The target was a DUF4440 domain-containing protein from Pseudomonas cremoricolorata: MDTDIKRQLLNLERELLQPQTRRDPRKLDQLLADTFIEFTASGSTCNKPQAINALHSETPNERILENFHLQVLTPDVAVATYRCVQRDEHGAMVTSLRSSVWRLGVVGWQMVFHQGTRVDR

The starting binder was a 117-residue nanobody, numbered here sequentially: QVQLQESGGGLVQAGGSLRLSCKASGIKVSEKRMTWYRQAPGKERELVALITDDDSTATVDSVKGRFTISRDNVQNTVYLEMNNLKPEDTAVYYCNAKDFSTNKPYWGQGTQVTVSS

Predicted complex (target, then binder):
């Protein structure tokens, strides 16, 4: 049960890192809850419309996931944590810590909260 | 006791290929970020390629399409396959493992790669 949920949510987190998904408002609408809130690694907040708009215009960047963990709090609520590796504006590889809260509804799992924390620098 | 042992370096002509190996003991390569770095004489050590515990990989632009990182979890070994080698790839290549909880690196001794024209 938990192993199946972990695989599902890992795959959804991977999908959200792909540029094709990040630029696709229909996919984001499916994956983000209407109440979605993000605390960005730069210290700002975004709701669902703001996140979809920002992601639509972002410059594509390869993002890779490492050190994924999942905590199932209830059958419908899980907390995912991982590290995200990507390039900065100078091309150097940088890492952030990520956390997400997922909730299972009638249409499937949706992300209700995301937070990024810059790994020092 | 963590130990990383690189091998497979040597002298190769431009356009040639080499495969570097990094055999690990004291850690499982499947559970770490494994990275190849290189250092040319008089230069800073630079990242070349990495592979995560999720099997995701990244390479720097200067070697993209030419170098491939991979690992064999049974042999507990990480590889760097280097194709279409250029003189500017000449360097000592180092294997590195990162512990996610402490962020501490482990380093190998390095293996020399020399690419002649």
């Amino acid at each position: 049960m938990d192993t199946d949920i972990k695989r599902q949510l890992l795959n959804l987190e991977r999908e959200l890192l792909q540029p094709q998904t990040r630029r696709d408002p229909r996919k984001l609408d499916q994956l983000l809850a209407d109440t979605f809130i993000e605390f960005t690694a730069s210290g700002s907040t975004c709701n669902k419309p703001q996140a979809i708009n920002a992601l639509h215009s972002e410059t594509p960047n390869e993002r890779i996931l490492e050190n994924f963990h999942l905590q199932v709090l209830t059958p419908d609520v899980a907390v995912a944590t991982y590290r995200c590796v990507q390039r900065d504006e100078h091309g150097a590889m940088v890492t952030s810590l990520r956390s997400s809260v997922w909730r299972l509804g009638v249409v499937g799992w949706q992300m209700v909260f995301h937070q990024g924390t810059r790994v020092d620098r | 006791q963590v130990q990383l042992q690189e091998s497979g370096g040597g002298l190769v002509q431009a356009g040639g290929s080499l495969r570097l190996s990094c055999k690990a003991s004291g850690i499982k390569v499947s559970e770490k970020r494994m990275t190849w770095y290189r250092q040319a004489p008089g230069k800073e050590r630079e990242l070349v390629a990495l592979i995560t515990d999720d099997d995701s990989t990244a390479t720097v632009d200067s070697v993209k399409g030419r170098f491939t990182i991979s690992r064999d979890n049974v042999q507990n070994t990480v590889y760097l396959e280097m194709n279409n080698l250029k003189p500017e790839d000449t360097a000592v290549y180092y294997c590195n493992a990162k512990d996610f909880s402490t962020n501490k690196p482990y380093w190998g001794q390095g293996t020399q790669v020399t690419v002649s024209s």

All structures and binding outcomes described here were computed, not measured.

The site centred on the target's I64, L65 and E66 strand, with N67 just beyond it, R14 on a helix, and R83 and R87 on another strand. The binder brought CDR2 against I64 to N67, R33 of CDR1 to E66, and CDR3 to R83. Each trial mutated the reference, meaning the best binder so far.

Trial 1 made D54V and A58L in CDR2. D54 had formed a salt bridge with target R14 and rested against L65, while A58 had only grazed target I64 and M93. The prediction suggested better binding, and this became the reference. V54 lay against target L10 and L65, its backbone hydrogen-bonding to R14, and L58 reached E62 and I64. Added nonpolar contact probably outweighed the lost salt bridge.

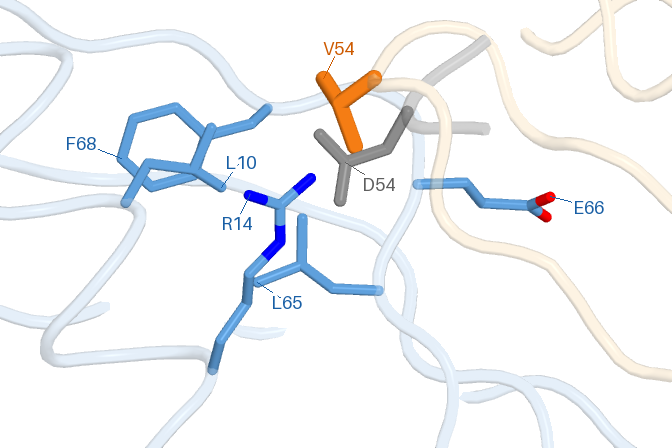
D54V, with the old side chain gray, the new one orange, and target residues including L10, R14 and L65 blue. These views use one predicted model apiece and draw its polar contacts as dashes; a bond that most other predictions lack is treated as absent in the text.

Trial 2 combined D53S, S56F and N103D. The old residues had hydrogen-bonded to the target's N67 backbone, R14 and R83, respectively. The predicted outlook was strongly negative, and the reference stayed. No reliable pose emerged, though disturbing several polar contacts together may have been costly.

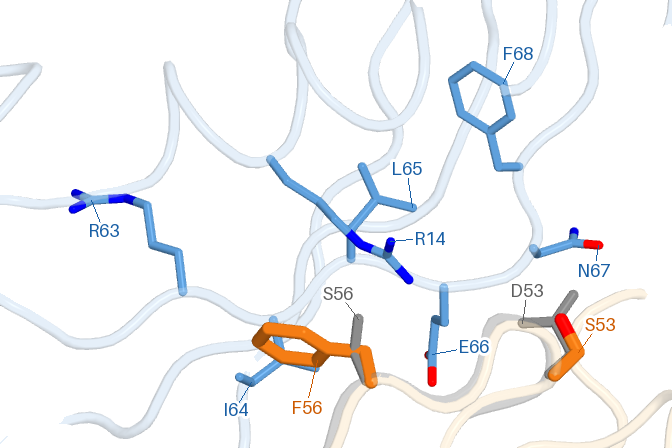
S56F and D53S, laid onto the earlier pose, near target R14, I64 and N67.

Trial 3 tried D53S, S56D and F100Y. D53 and S56 had bonded to the target's N67 backbone and R14, and F100, in CDR3, had covered E66, N67 and R83. Following these mutations, predicted binding was reduced. S53 kept its bond, D56 paired with target R14, and Y100 hydrogen-bonded to E66. Binder R33, however, lost its packing against target E66 and its bond to T95, perhaps disturbed by the new hydroxyl.

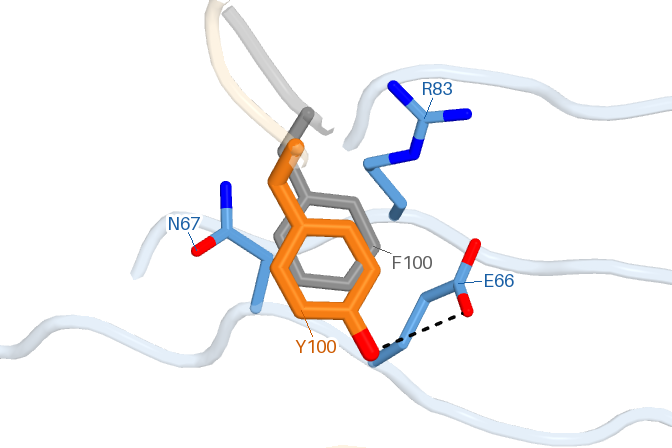
F100Y beside target E66, N67 and R83.

Trial 4 made S56Q and L58N, where serine had bonded to target R14 and leucine had touched E62 and I64. Introduced into the reference, they produced a predicted loss in binding. The binder could not be placed with confidence, but a polar amide plausibly suited I64 less than leucine did.

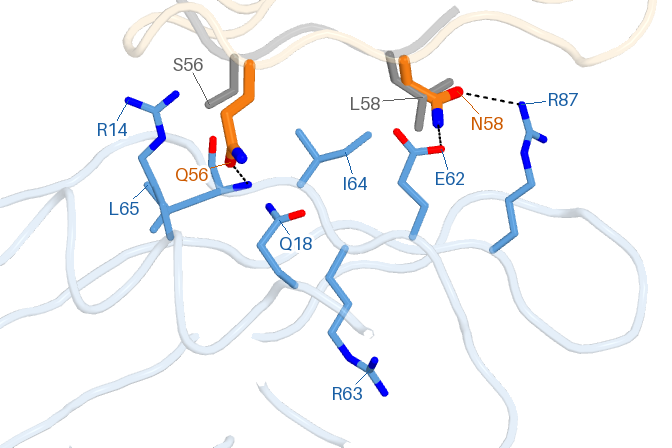
S56Q and L58N with target R14, E62 and I64.

Trial 5 combined V29S, S56D and K104R. Only S56 had a steady target partner, R14. Compared with the reference, the variant gave tighter predicted binding, and all three mutations were kept. D56 formed a salt bridge with target R14, touched I64 and hydrogen-bonded to the L65 backbone, while binder N103 lost its bond to R83. Charge pairing was the likeliest benefit, although S56D was not isolated and had also appeared in the unsuccessful third trial.

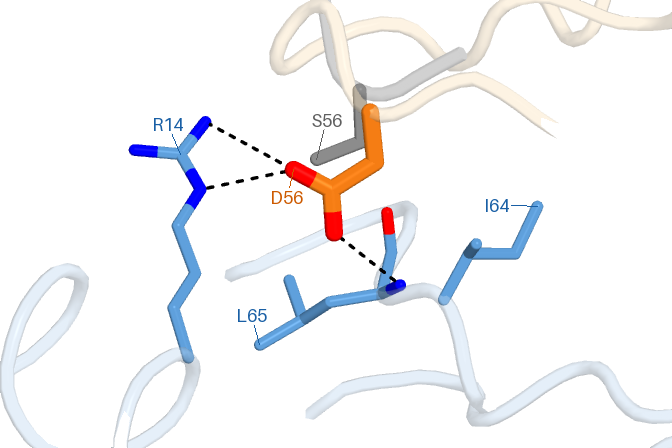
S56D with target R14, I64 and L65.

Trial 6 made R33P and D56Q, at residues that had formed salt bridges with target E66 and R14, respectively. Modelling suggested far poorer binding and gave no dependable pose. Both charge pairs were necessarily gone, and proline may also have strained CDR1.

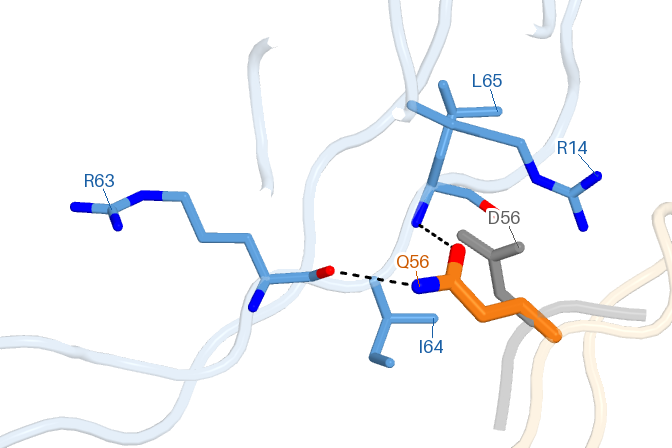
D56Q beside target R14, I64 and L65.

Trial 7 paired D55E with F100N. D55 had no lasting contact, whereas F100 had lain across target E66, N67 and R83. The computed outlook was negative. E55 merely brushed target R14, and N100 hydrogen-bonded to N67 but no longer covered E66. A small amide was probably a poor substitute for the broad ring.

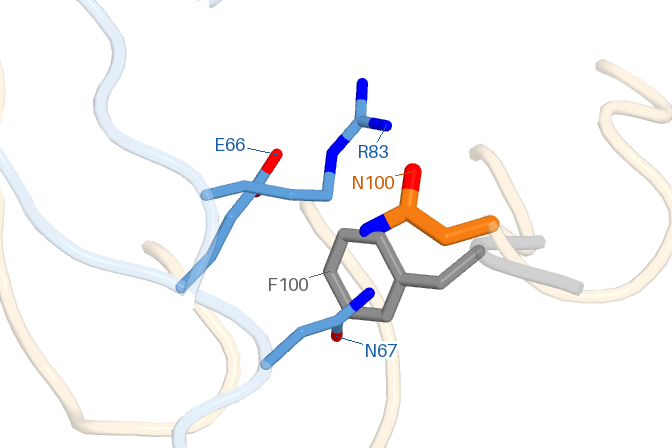
F100N with target E66, N67 and R83.

Trial 8 made T52N and V54T. T52 had lain along target I64 to E66, bonding to the L65 backbone, and V54 had touched R14 and L65. Afterwards, modelled binding was reduced. N52 kept the backbone bond but packed only against E66. T54 hydrogen-bonded to target R14 and the L65 backbone, which binder D56 released. The new polar contacts apparently did not repay the lost packing.

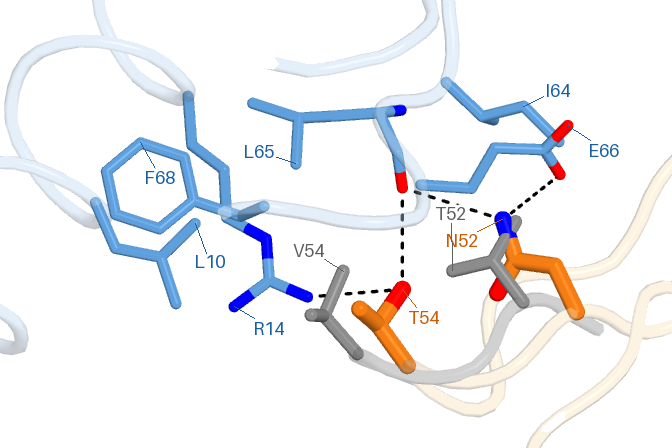
V54T and T52N near target R14, I64, L65 and E66.

Trial 9 combined K32H, N103L and P105E. N103 had skimmed target R83, and the others had no steady contact. Together they produced a predicted gain in binding and entered the reference. L103 still only skimmed R83, and H32 and E105 found no stable partner, so the contacts did not explain the gain.

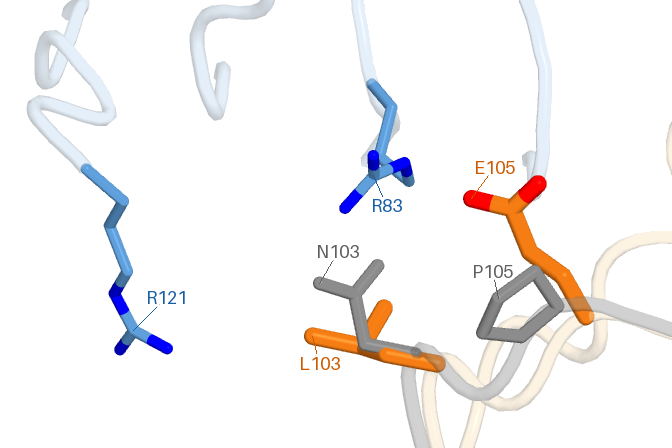
N103L and P105E with target R83 and R121.

Trial 10 tried D53N, D56L and F100L. The aspartates had held the target's N67 backbone and R14, and F100 had covered E66, N67 and R83. Against the reference, predicted binding was far looser, with no trustworthy pose. Losing the charge opposite R14 and the aromatic ring may both have mattered.

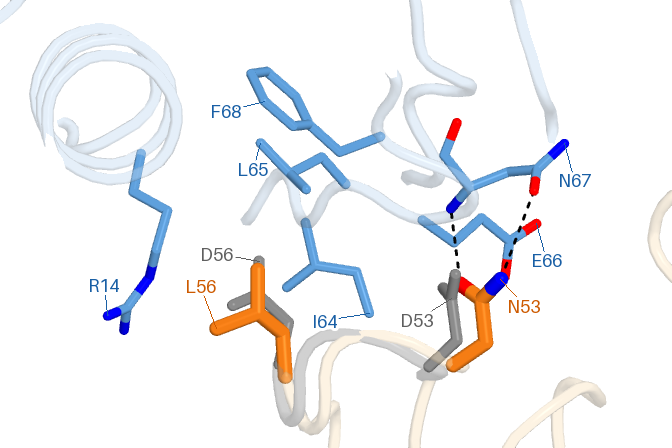
D56L and D53N near target R14, L65 and N67.

Trial 11 made R33N, T52Q and L58A. R33 had paired with target E66, T52 had bonded to the L65 backbone, and L58 had leaned on I64 and R87. The calculation suggested much poorer binding. Placement was uncertain, but removing a salt bridge and shrinking a nonpolar side chain were plausible costs.

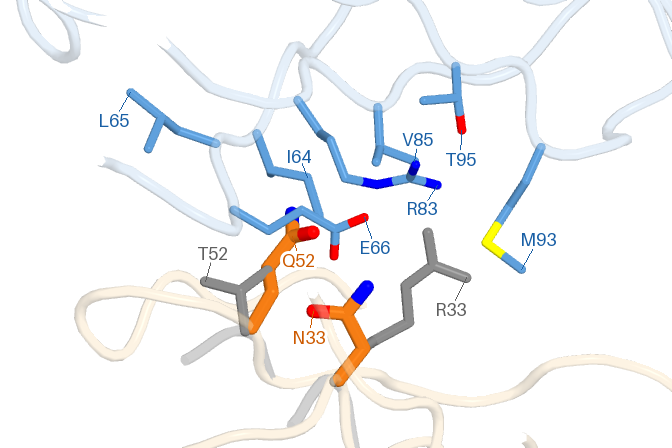
T52Q and R33N, laid onto the earlier pose, near target L65, E66 and R83.

Trial 12 paired F100K with L103Y. F100 had spanned target E66, N67 and R83, which L103 hardly reached. The predicted outlook was negative. Y103 packed against and hydrogen-bonded to target R83, but K100 touched only N67. Lost ring coverage again seemed the likely cost.

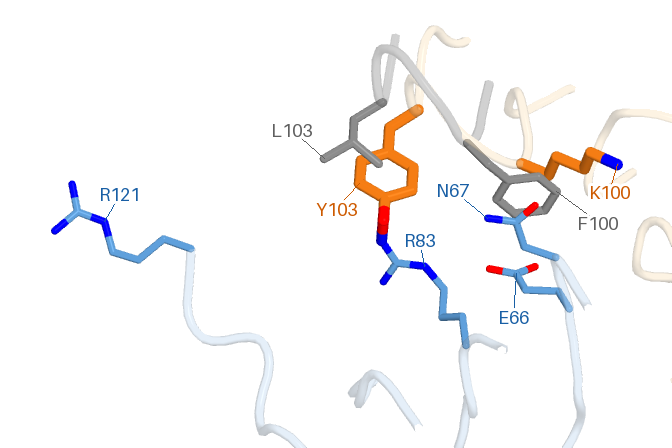
F100K and L103Y with target E66, N67, R83 and R121.

Trial 13 made V54H and F100I. V54 had nestled against target L10 and L65, and F100 against E66, N67 and R83. Following the pair, predicted binding was greatly reduced. H54 gained target E66 and F68 but left L10, while I100 kept the ring's partners. Histidine may have fitted poorly where valine had sat, though the contacts hardly explained so large a drop.

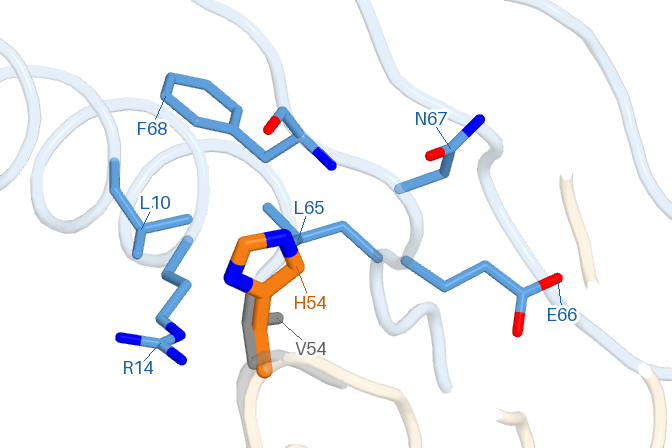
V54H among target L10, R14, L65 and F68.

Trial 14 combined T52R, D53S and K98E. T52 and D53 had bonded to the target backbone at L65 and N67, and K98, in CDR3, had sat near the like-charged target R83. They produced a large predicted loss, and no pose was convincing. Arginine was perhaps too bulky against the strand, masking any benefit from reversing the charge at 98.

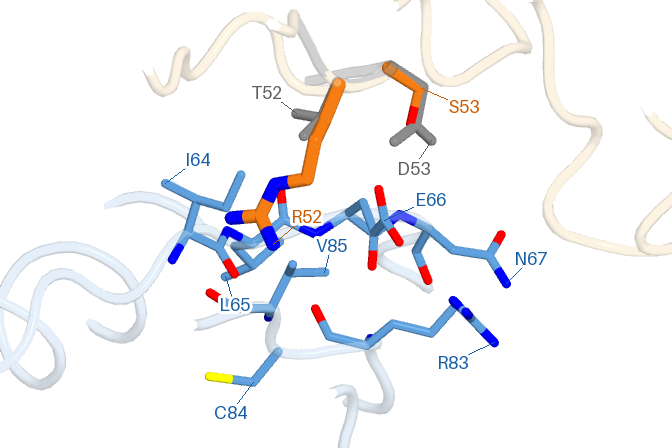
T52R and D53S, laid onto the earlier pose, along target I64 to N67.

Trial 15 made L58R and F100L. L58 had touched target I64 and R87, and F100 had covered E66, N67 and R83. Relative to the reference, modelled binding was far looser. R58 gained a salt bridge with target E62 but lay near the positive R87, and L100 fell short of R83. Repulsion and reduced coverage could both have contributed.

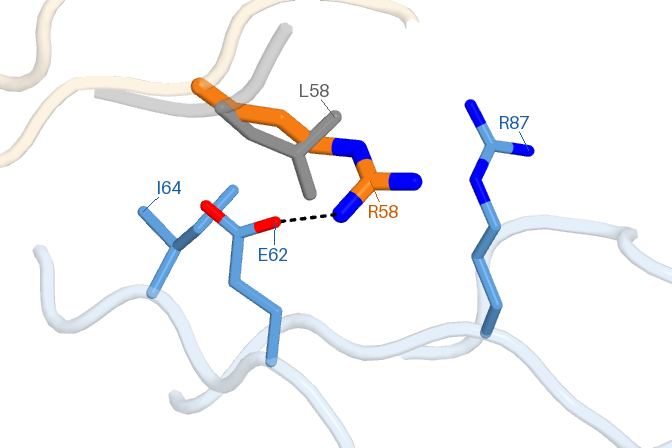
L58R with target E62, I64 and R87.

Trial 16 paired K28L with K98L. K28 had no regular partner, and K98 had faced the positive target R83. The prediction suggested better binding, and both were carried forward. L98 only grazed R83 and L28 made no steady contact, while binder R33 and L103 gained packing against target E66 and R121, respectively. Relief of repulsion was a reasonable explanation, though neither mutation was tested alone.

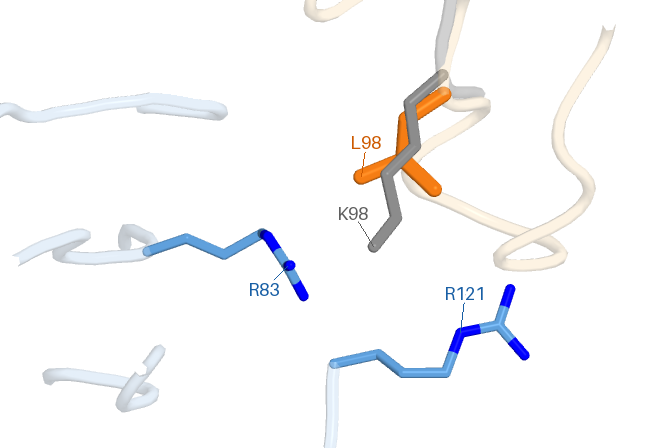
K98L with target R83 and R121.

Trial 17 made L50W and L103Y, where the leucines had touched target I64 and R121, respectively. The computed outlook was negative. W50 lay against target V85 and M93 instead, and Y103 bonded to R83. Binder R33, L47 and T52 each lost some packing, suggesting that the larger rings unsettled their surroundings.

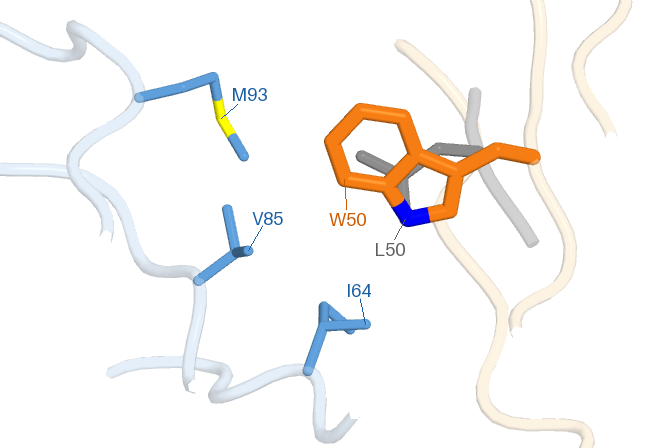
L50W with target I64, V85 and M93.

Trial 18 combined R33Y, F100S and E105Y. R33 and E105 had formed salt bridges with target E66 and R121, and F100 had covered E66, N67 and R83. After these mutations, predicted binding was sharply reduced. The binder adopted a different pose, with Y33 against target P49, Q50 and N53, and Y105 at D34. The original site had probably lost too many anchors.

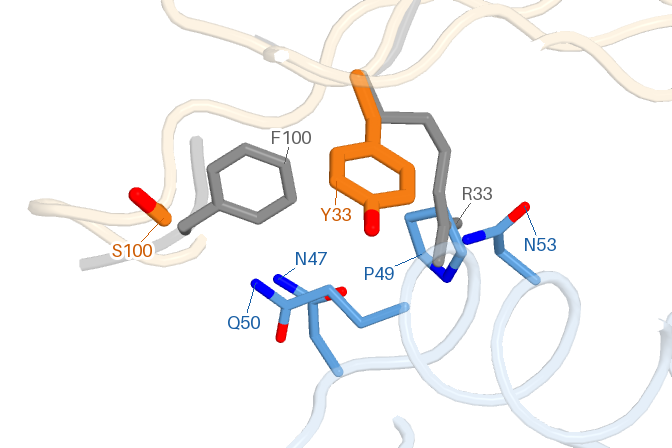
R33Y and F100S, with the old binder laid onto the new pose, near target N47, P49, Q50 and N53.

Trial 19 made R33E and F100W. R33 had paired with target E66, and F100 had rested on E66, N67 and R83. Placed in the reference, they produced a large predicted loss, without a reliable pose. Glutamate would be expected to repel E66, while tryptophan's share remained unknown.

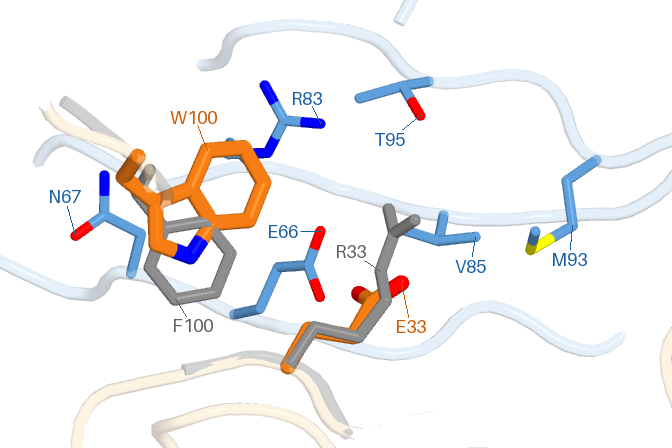
R33E and F100W, laid onto the earlier pose, near target E66, N67 and R83.

The best design came from trial 16 and carried K28L, V29S, K32H, D54V, S56D, A58L, K98L, N103L, K104R and P105E. It was predicted to bind far better than the start, with a confidently modelled interface: QVQLQESGGGLVQAGGSLRLSCKASGILSSEHRMTWYRQAPGKERELVALITDVDDTLTVDSVKGRFTISRDNVQNTVYLEMNNLKPEDTAVYYCNALDFSTLREYWGQGTQVTVSS

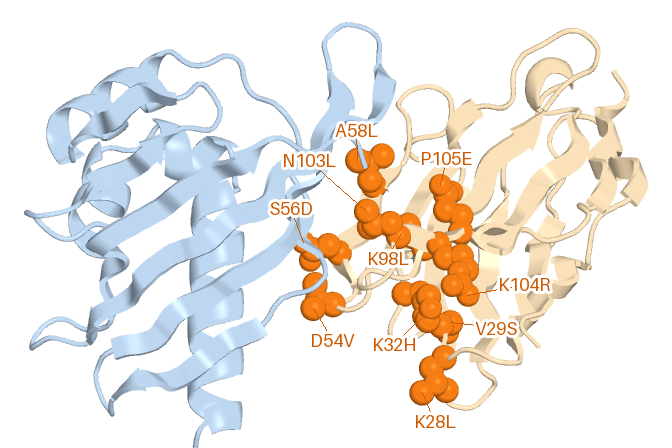
The final complex, with the target pale blue, the binder pale orange, and side chains that differ from the start as orange spheres.

Overall, the predictions favored a CDR2 fitted closely to the target's I64 to N67 stretch. That meant compact backbone-bonding residues at binder 52 and 53, valine at 54 against target L10 and L65, aspartate at 56 opposite R14, and leucines at 50 and 58 over I64. Beyond CDR2, they favored arginine at 33 for target E66, phenylalanine at 100 across E66, N67 and R83, a neutral residue at 98, and L103 and E105 beside target R121.

Because mutations always came in groups, these preferences were inferences. The predictions disfavored variants that removed the charges at binder 33 or 56, enlarged 50 or 52, put polar residues at 54 or 58, or replaced F100, even when they gained a new hydrogen bond or salt bridge.